# Designing a nanobody against a Serratia DUF1330 protein

The target is a DUF1330 domain-containing protein from Serratia, and the sequence used here may be just one domain of it.

Target sequence: MTAYVIFIREKTLDQSEMDIYAEKITSTLPNVPIQMLSAYSRLEVFEGETPEGVVLFSFPTLEDAKVWYYSEAYQSVVKHRHAGATYRGFVVEGVT

The site spans helical residues Q15, M18, D19 and A22, strand residues R9, M36, A39 and E52, and loop residues Y40, S41 and R42. The binder is a nanobody of 112 residues.

Starting nanobody: EVQLVESGGGLVQAGGSLRLSCVASGIKLSTTALAWYRQPPGNERDWVATIYLGATNYADSVKGRFTVSRDNAKNTLYLQMNSLEPEDTATYYCWDPFRRIWGQGTLVTVSS

In silico complex, binder last:
Amino acid sequence: MTAYVIFIREKTLDQSEMDIYAEKITSTLPNVPIQMLSAYSRLEVFEGETPEGVVLFSFPTLEDAKVWYYSEAYQSVVKHRHAGATYRGFVVEGVT
Amino acid sequence: EVQLVESGGGLVQAGGSLRLSCVASGIKLSTTALAWYRQPPGNERDWVATIYLGATNYADSVKGRFTVSRDNAKNTLYLQMNSLEPEDTATYYCWDPFRRIWGQGTLVTVSS
Repeated sequence: MTAYVIFIREKTLDQSEMDIYAEKITSTLPNVPIQMLSAYSRLEVFEGETPEGVVLFSFPTLEDAKVWYYSEAYQSVVKHRHAGATYRGFVVEGVT
Repeated sequence: EVQLVESGGGLVQAGGSLRLSCVASGIKLSTTALAWYRQPPGNERDWVATIYLGATNYADSVKGRFTVSRDNAKNTLYLQMNSLEPEDTATYYCWDPFRRIWGQGTLVTVSS
């Protein structure tokens, strides 16, 4: 039901591109049913390599998350995130 | 150039209060999560508090005594520290996790 989007920032390549992404991302959010749950907050590693940071947010449905990610608005700015850092990104459906 | 500069540290008696400031330049604080950390003498940096979009979280050891806040007009992060104990003695740092930058730190010494 609820969908959770997770972006794991592994390595910064170009912080100036990340800064451009941060400035432009807010224009992709009006009328998007996104809820920010964690943004580069404190993390503790139980297993594996330490990431630079994690972003976690939710949508009411998995389809809502996909509509946002593949939207023309987000896709026009995501190139800055890809140029700025390596990530692993995915969406998972919650139990409720 | 992006910089974080802490101030407000000093020597204070147990039970006293201090307010730390972290002034940012080159970034807008309103768009990022920010944190306070502290490093007691001879120890690792410990998380103290986080603020993001008005939401705050605190380490158990400081809950009820410390308050983190932000003044977006002054681009400044604050840490209000009340009921200070000798165990609060540390260098206090502000941290921008998005840009992965630390301030220079400000020393707080709590005497008994």

Both chains are numbered sequentially, without an antibody numbering scheme. All structures and binding outcomes here are computed, not measured.

At the start, the binder's framework residue W47 rests against target R42, and its CDR2 residue Y52 against target M36 and A39. CDR3 supplies the remaining contacts through P97, F98, R99 and R100. Each mutant is built on, and compared with, the best design so far, called the parent sequence.

## 1. F98S/R100Y

How should the F98S/R100Y mutant rank against the parent sequence in binding the target? It is predicted to fall far below it.

In the parent, binder F98 packs against target M18, A22 and Y40, and its backbone hydrogen-bonds to target R9. Binder R100 lies against target E52 and hydrogen-bonds to its backbone. The mutant has no reliable pose. It gives up both an aromatic ring and a positive charge, so neither substitution alone can be blamed.

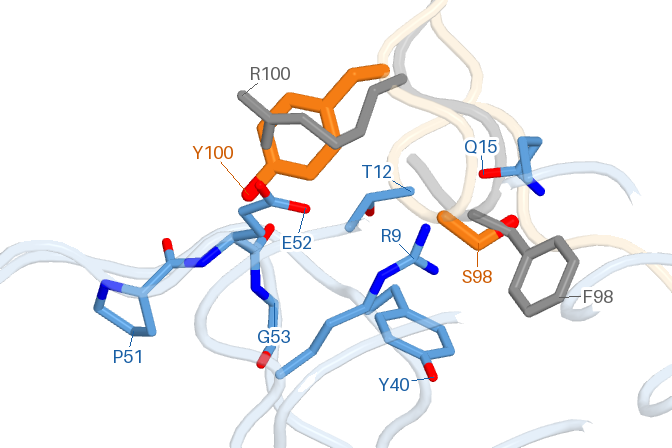
F98S/R100Y is laid onto the parent's pose near target R9, Y40 and E52, with old side chains gray, new ones orange and target residues blue. In every panel, a dashed line is a polar contact in that particular model; a bond that most other predictions lack is treated as absent in the text.

## 2. F98R

Were the binder to carry F98R alone, how would it fare? Its predicted binding is far worse than the parent's.

No dependable pose emerges. The phenylalanine ring suits the largely nonpolar patch formed by target M18, A22 and Y40. Arginine probably fits it poorly, bringing a charge that is costly to bury and that may be repelled by target R9.

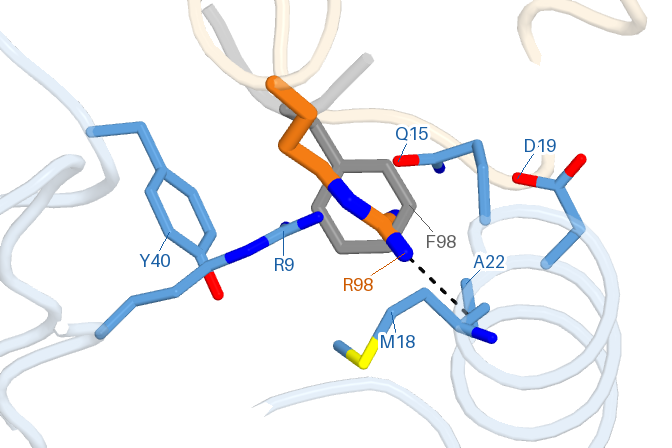
F98R is shown with target R9, M18, A22 and Y40.

## 3. A33L

Does A33L reduce the binder's affinity for the target? No, predicted affinity seems steady, and the parent is retained.

Binder A33, in CDR1, only grazes target A39. Leucine also reaches target Y40 and S41, but all these contacts are faint. The extra bulk is apparently accommodated without adding useful packing.

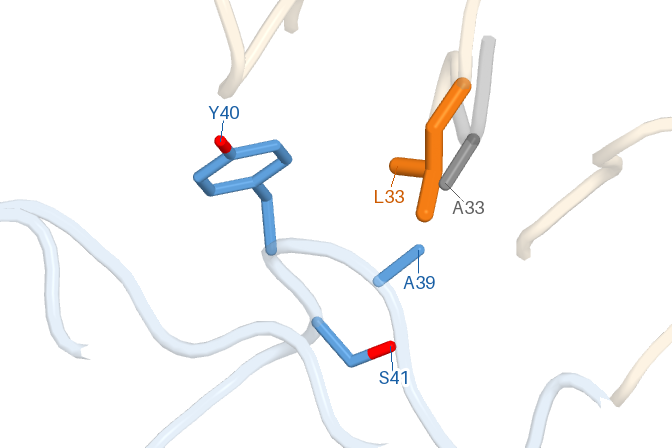
A33L is shown with target A39, Y40 and S41.

## 4. P97A

Where does P97A rank in binding the target? It is predicted to be level with the parent, which stays in place.

Alanine packs against target Y40, as proline does. Elsewhere, binder A33 gains contact with Y40, while binder F98 loses contact with target M18. These changes may offset each other, and the proline ring appears dispensable.

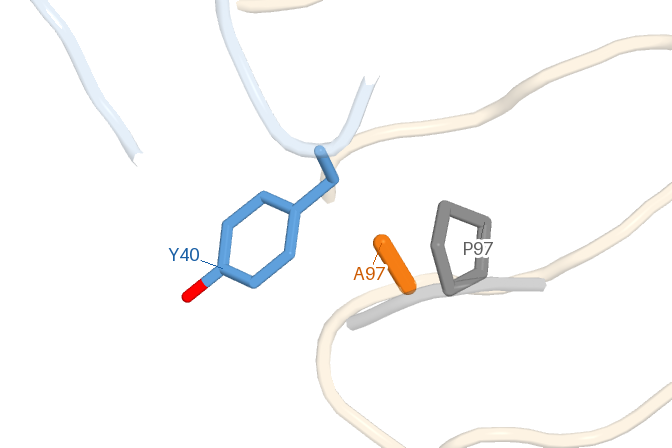
P97A is shown with target Y40.

## 5. R99T/R100L

With R99T/R100L, how would the binder fare? It is expected to bind far worse than the parent.

Binder R99 normally packs against target Q15 and forms a salt bridge with target D19, while binder R100 holds target E52. Removing both arginines leaves no convincing pose. Neither threonine nor leucine can pair with an acidic residue as arginine does, though this mutant cannot separate the two losses.

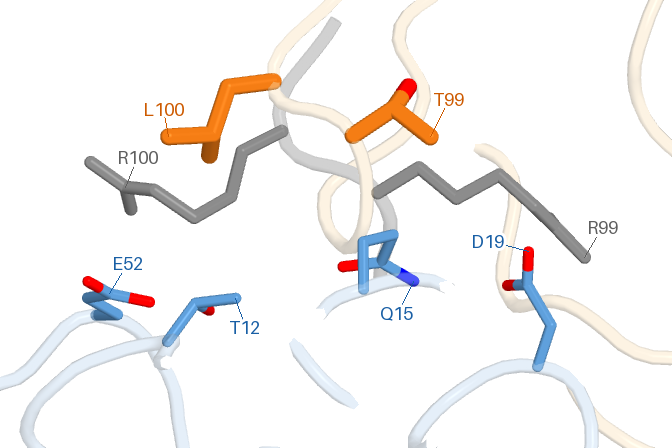
R99T/R100L is shown with target Q15, D19 and E52.

## 6. Y52R/P97R

Does Y52R/P97R weaken binding? Yes, predicted affinity decreases.

In the parent, binder Y52 lies against target M36 and A39, and binder P97 against target Y40. The mutant cannot be placed with confidence. Two long, charged side chains may be awkward on these uncharged surfaces, but either could be responsible.

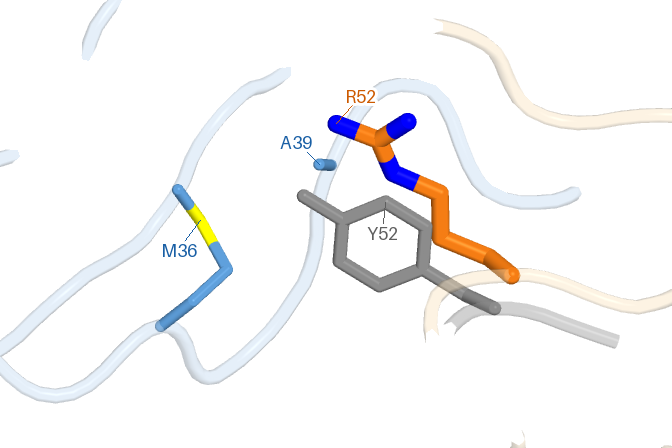
The Y52R substitution is shown with target M36 and A39.

## 7. R100I

How should R100I be ranked against the parent? Its computed binding is far weaker.

Isoleucine has no side-chain donor to replace the hydrogen bond from binder R100 to the backbone of target E52, and no reliable pose is found. This single substitution suggests that the position needs arginine's reach and polar tip, which nonpolar bulk cannot supply.

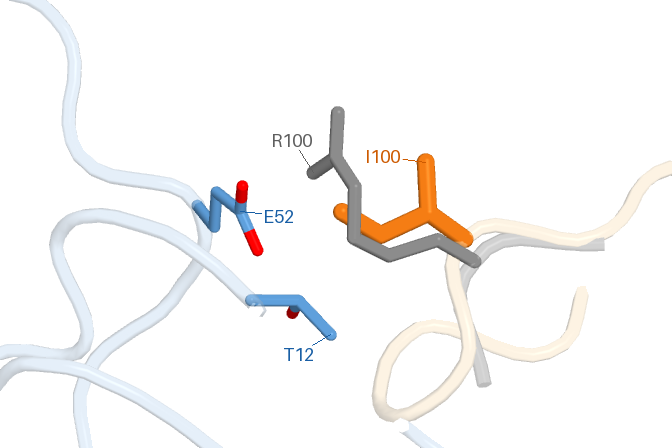
R100I is laid onto the parent's pose beside target T12 and E52.

## 8. R99S

Were the binder to carry R99S, how would it compare? It is predicted to do far worse than the parent.

Serine is uncharged, so it cannot form the salt bridge with target D19, and it is probably too short to lie along target Q15. The mutant has no settled pose. Binder R99 therefore seems important in its own right, even with R100 present.

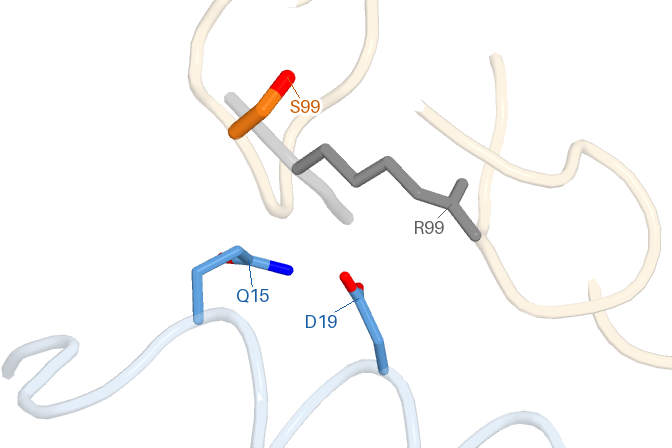
R99S is shown with target Q15 and D19.

## 9. R99E

Does R99E lower affinity for the target? Yes, the prediction is for weaker binding.

Glutamate puts a negative charge where binder R99 pairs with target D19, and again the pose is uncertain. Losing the salt bridge is a plausible cause. Charge reversal might be expected to hurt more than serine, yet the drop is smaller, which the contacts do not explain.

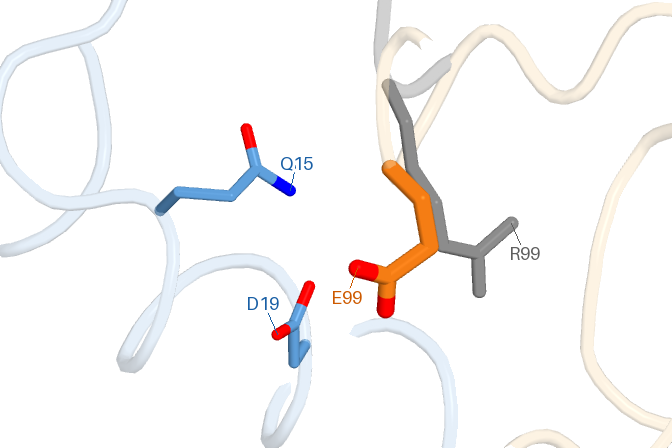
R99E is shown with target Q15 and D19.

## 10. Y52N

Where should Y52N be placed in binding the target? It is predicted to rank above the parent, and it becomes the new parent sequence.

Binder Y52 packs against target M36 and A39. Asparagine instead hydrogen-bonds to the backbone of A39 and to target S41, and the binder's pose shifts. A short amide can both donate and accept hydrogen bonds, which seems to suit these polar groups better than a large ring does. The shift itself may also contribute.

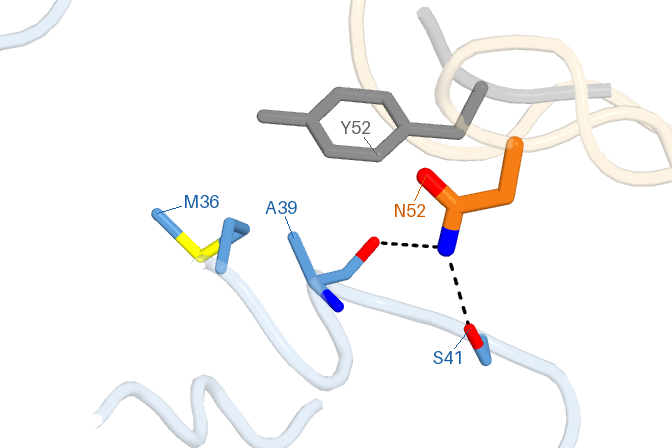
Y52N is shown with target M36, A39 and S41.

## 11. T32F/L53M

If the binder also carried T32F/L53M, how would it fare? It is predicted to bind better, and both substitutions join Y52N in the parent sequence.

In CDR1, binder T32 packs against target A39 and Y40. Phenylalanine keeps both contacts and extends to target A22. In CDR2, methionine at binder position 53 meets target M36, as leucine does. Broader packing by the ring could explain the gain, but so could a closer fit by flexible methionine, and the two are not tested apart here.

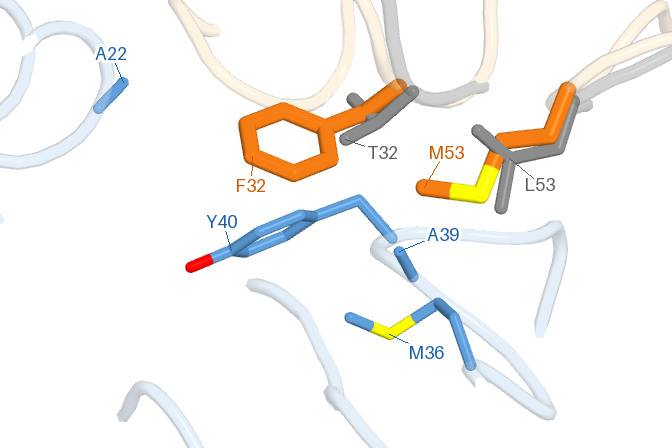
T32F/L53M is shown with target A22, M36, A39 and Y40.

## 12. A33I

Does A33I reduce affinity? Yes, predicted affinity falls sharply.

Binder A33 now brushes target A39, Y40 and S41, and with isoleucine there is no trustworthy pose. Since leucine is tolerated in the starting design, size alone is an incomplete explanation. Isoleucine branches next to the backbone and may crowd its neighbors, or the intervening substitutions and shifted pose may leave less room.

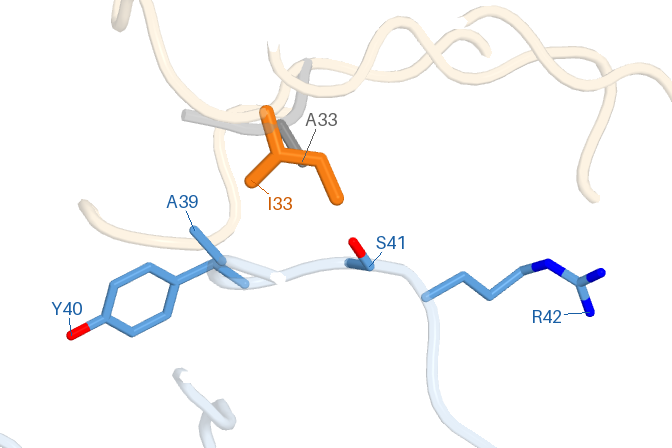
A33I is laid onto the parent's pose beside target A39, Y40, S41 and R42.

## 13. R99L

How does R99L rank against the parent? Its modelled binding is far poorer.

Leucine might offer some packing against target Q15, but it cannot form a salt bridge with target D19, and no firm pose results. Polar, acidic and nonpolar replacements all lose ground at this binder position, which points to arginine's combination of length and positive charge.

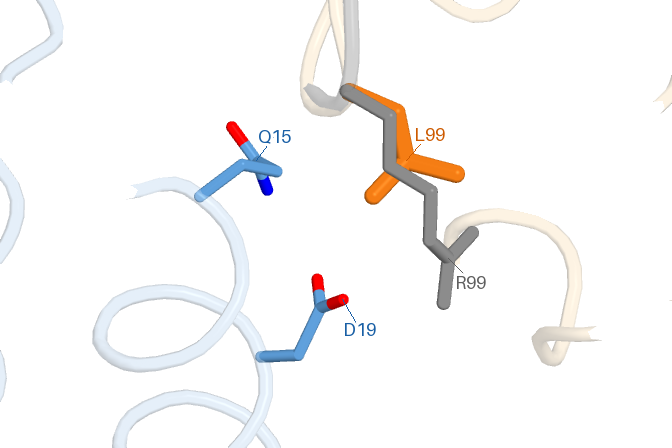
R99L is laid onto the parent's pose beside target Q15 and D19.

## 14. F32V

Were the binder to carry F32V, what would follow? Binding is expected to be far worse than the parent's.

Binder F32 spans target A22, A39 and Y40, whereas valine makes no consistent contact with the target. The ring's reach probably matters in this parent. However, similarly sized threonine does pack against A39 and Y40 in the preceding parent, so shortness does not fully explain the loss.

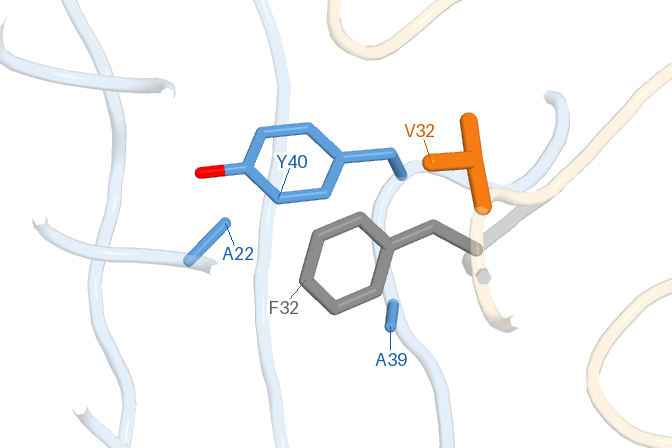
F32V is shown with target A22, A39 and Y40.

## 15. I27L

Does I27L cost the binder affinity? No, computed affinity is about the same, and the parent keeps I27.

At this CDR1 position, isoleucine and leucine each make only glancing contact with target D19. Swapping one nonpolar isomer for another at the edge of the interface apparently changes little.

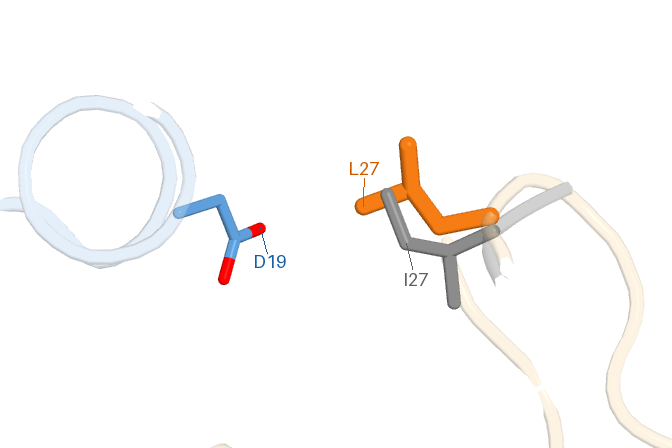
I27L is shown with target D19.

## 16. P97G

How should P97G be ranked in binding the target? It is predicted to surpass the parent and is carried forward.

Binder P97 packs against target Y40, while glycine only skims target R9 and Y40. The backbone of binder F98 also loses a hydrogen bond that it makes to target Q15 in the parent. The contacts thus do not explain the gain. Glycine may let CDR3 adopt a backbone shape less accessible to proline or alanine.

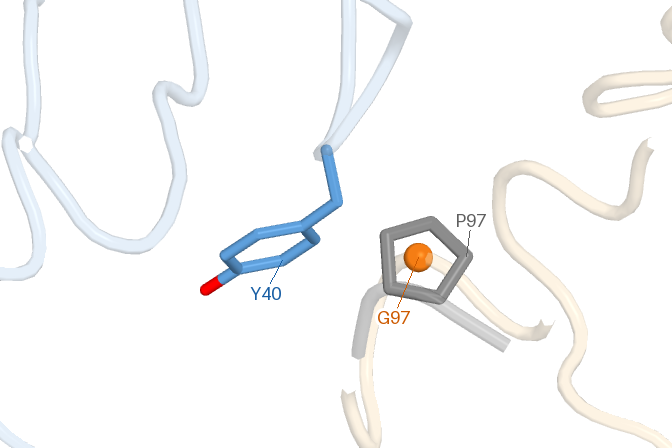
P97G is shown with target Y40.

## 17. F98S

With F98S alone, how would the binder fare? It is predicted to bind worse than the parent.

Serine keeps the backbone hydrogen bond to target R9 and the contact with target Y40, but loses target M18 and A22. Binder R100 also loses its hydrogen bond to the backbone of target E52. New contacts, between binder T31 and target T26 and a hydrogen bond joining the backbones of binder A33 and target A39, do not compensate. The ring probably both covers the nonpolar patch and helps position CDR3.

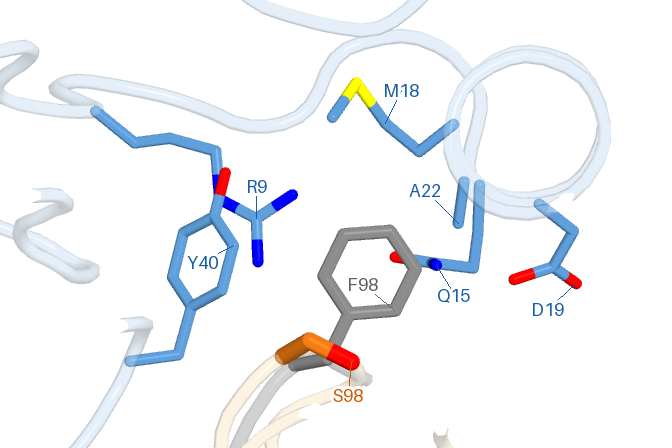
F98S is shown with target R9, M18, A22 and Y40.

## 18. R100Y

Does R100Y alone reduce affinity? Yes, predicted affinity drops steeply.

Tyrosine still packs against target E52, but the hydrogen bond to its backbone is gone. As with isoleucine, bulk seems unable to replace arginine. Losing the positive charge near an acidic residue may add to the cost.

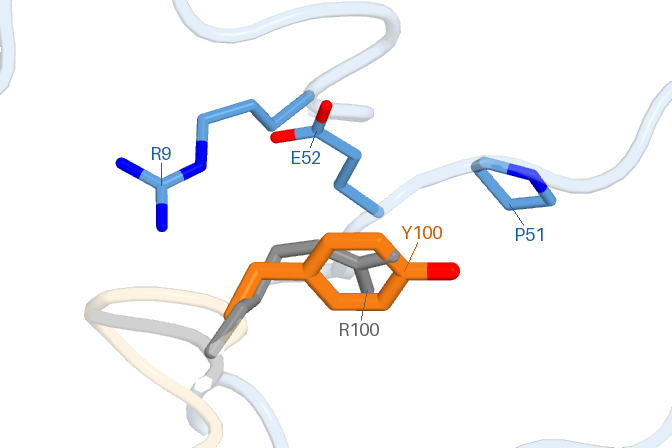
R100Y is shown with target R9, P51 and E52.

## The resulting design

The best design carries T32F/Y52N/L53M/P97G. It is predicted to bind far better than the starting nanobody, with moderate confidence in the modelled interface.

Final sequence: EVQLVESGGGLVQAGGSLRLSCVASGIKLSTFALAWYRQPPGNERDWVATINMGATNYADSVKGRFTVSRDNAKNTLYLQMNSLEPEDTATYYCWDGFRRIWGQGTLVTVSS

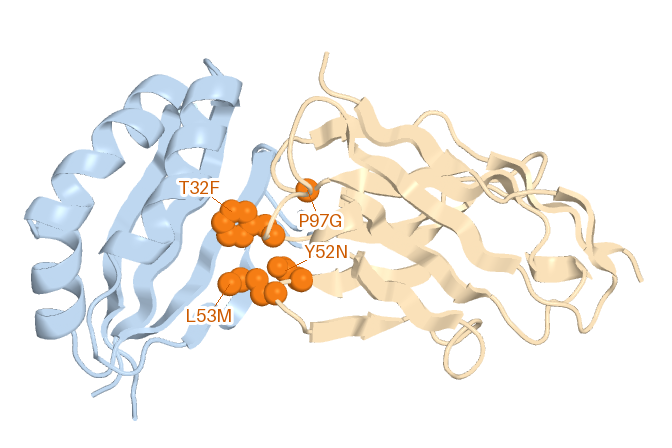
The final complex shows the target in pale blue and the binder in pale orange, with side chains that differ from the start as orange spheres.

## What this target wants from a binder

The predictions favor an interface anchored by three CDR3 residues. Binder position 98 wants an aromatic ring against target M18, A22 and Y40, with its backbone bonded to target R9. Position 99 wants arginine to pair with target D19 and lie along Q15. Position 100 wants arginine to reach the backbone of target E52. Just before them, glycine is preferred at position 97, possibly for its flexibility.

Around this core, the predictions favor a short amide at binder position 52, bonding to target A39 and S41, and phenylalanine at position 32, which in the final model packs against target A39 and Y40. Binder M53 meets target M36, though its separate benefit is unknown. Binder I27 rests against target D19 and can be exchanged for leucine, while binder W47, against target R42, remains untested.

The predictions argue against replacing either CDR3 arginine, putting serine or arginine at position 98, shrinking F32 to valine, or placing isoleucine at position 33.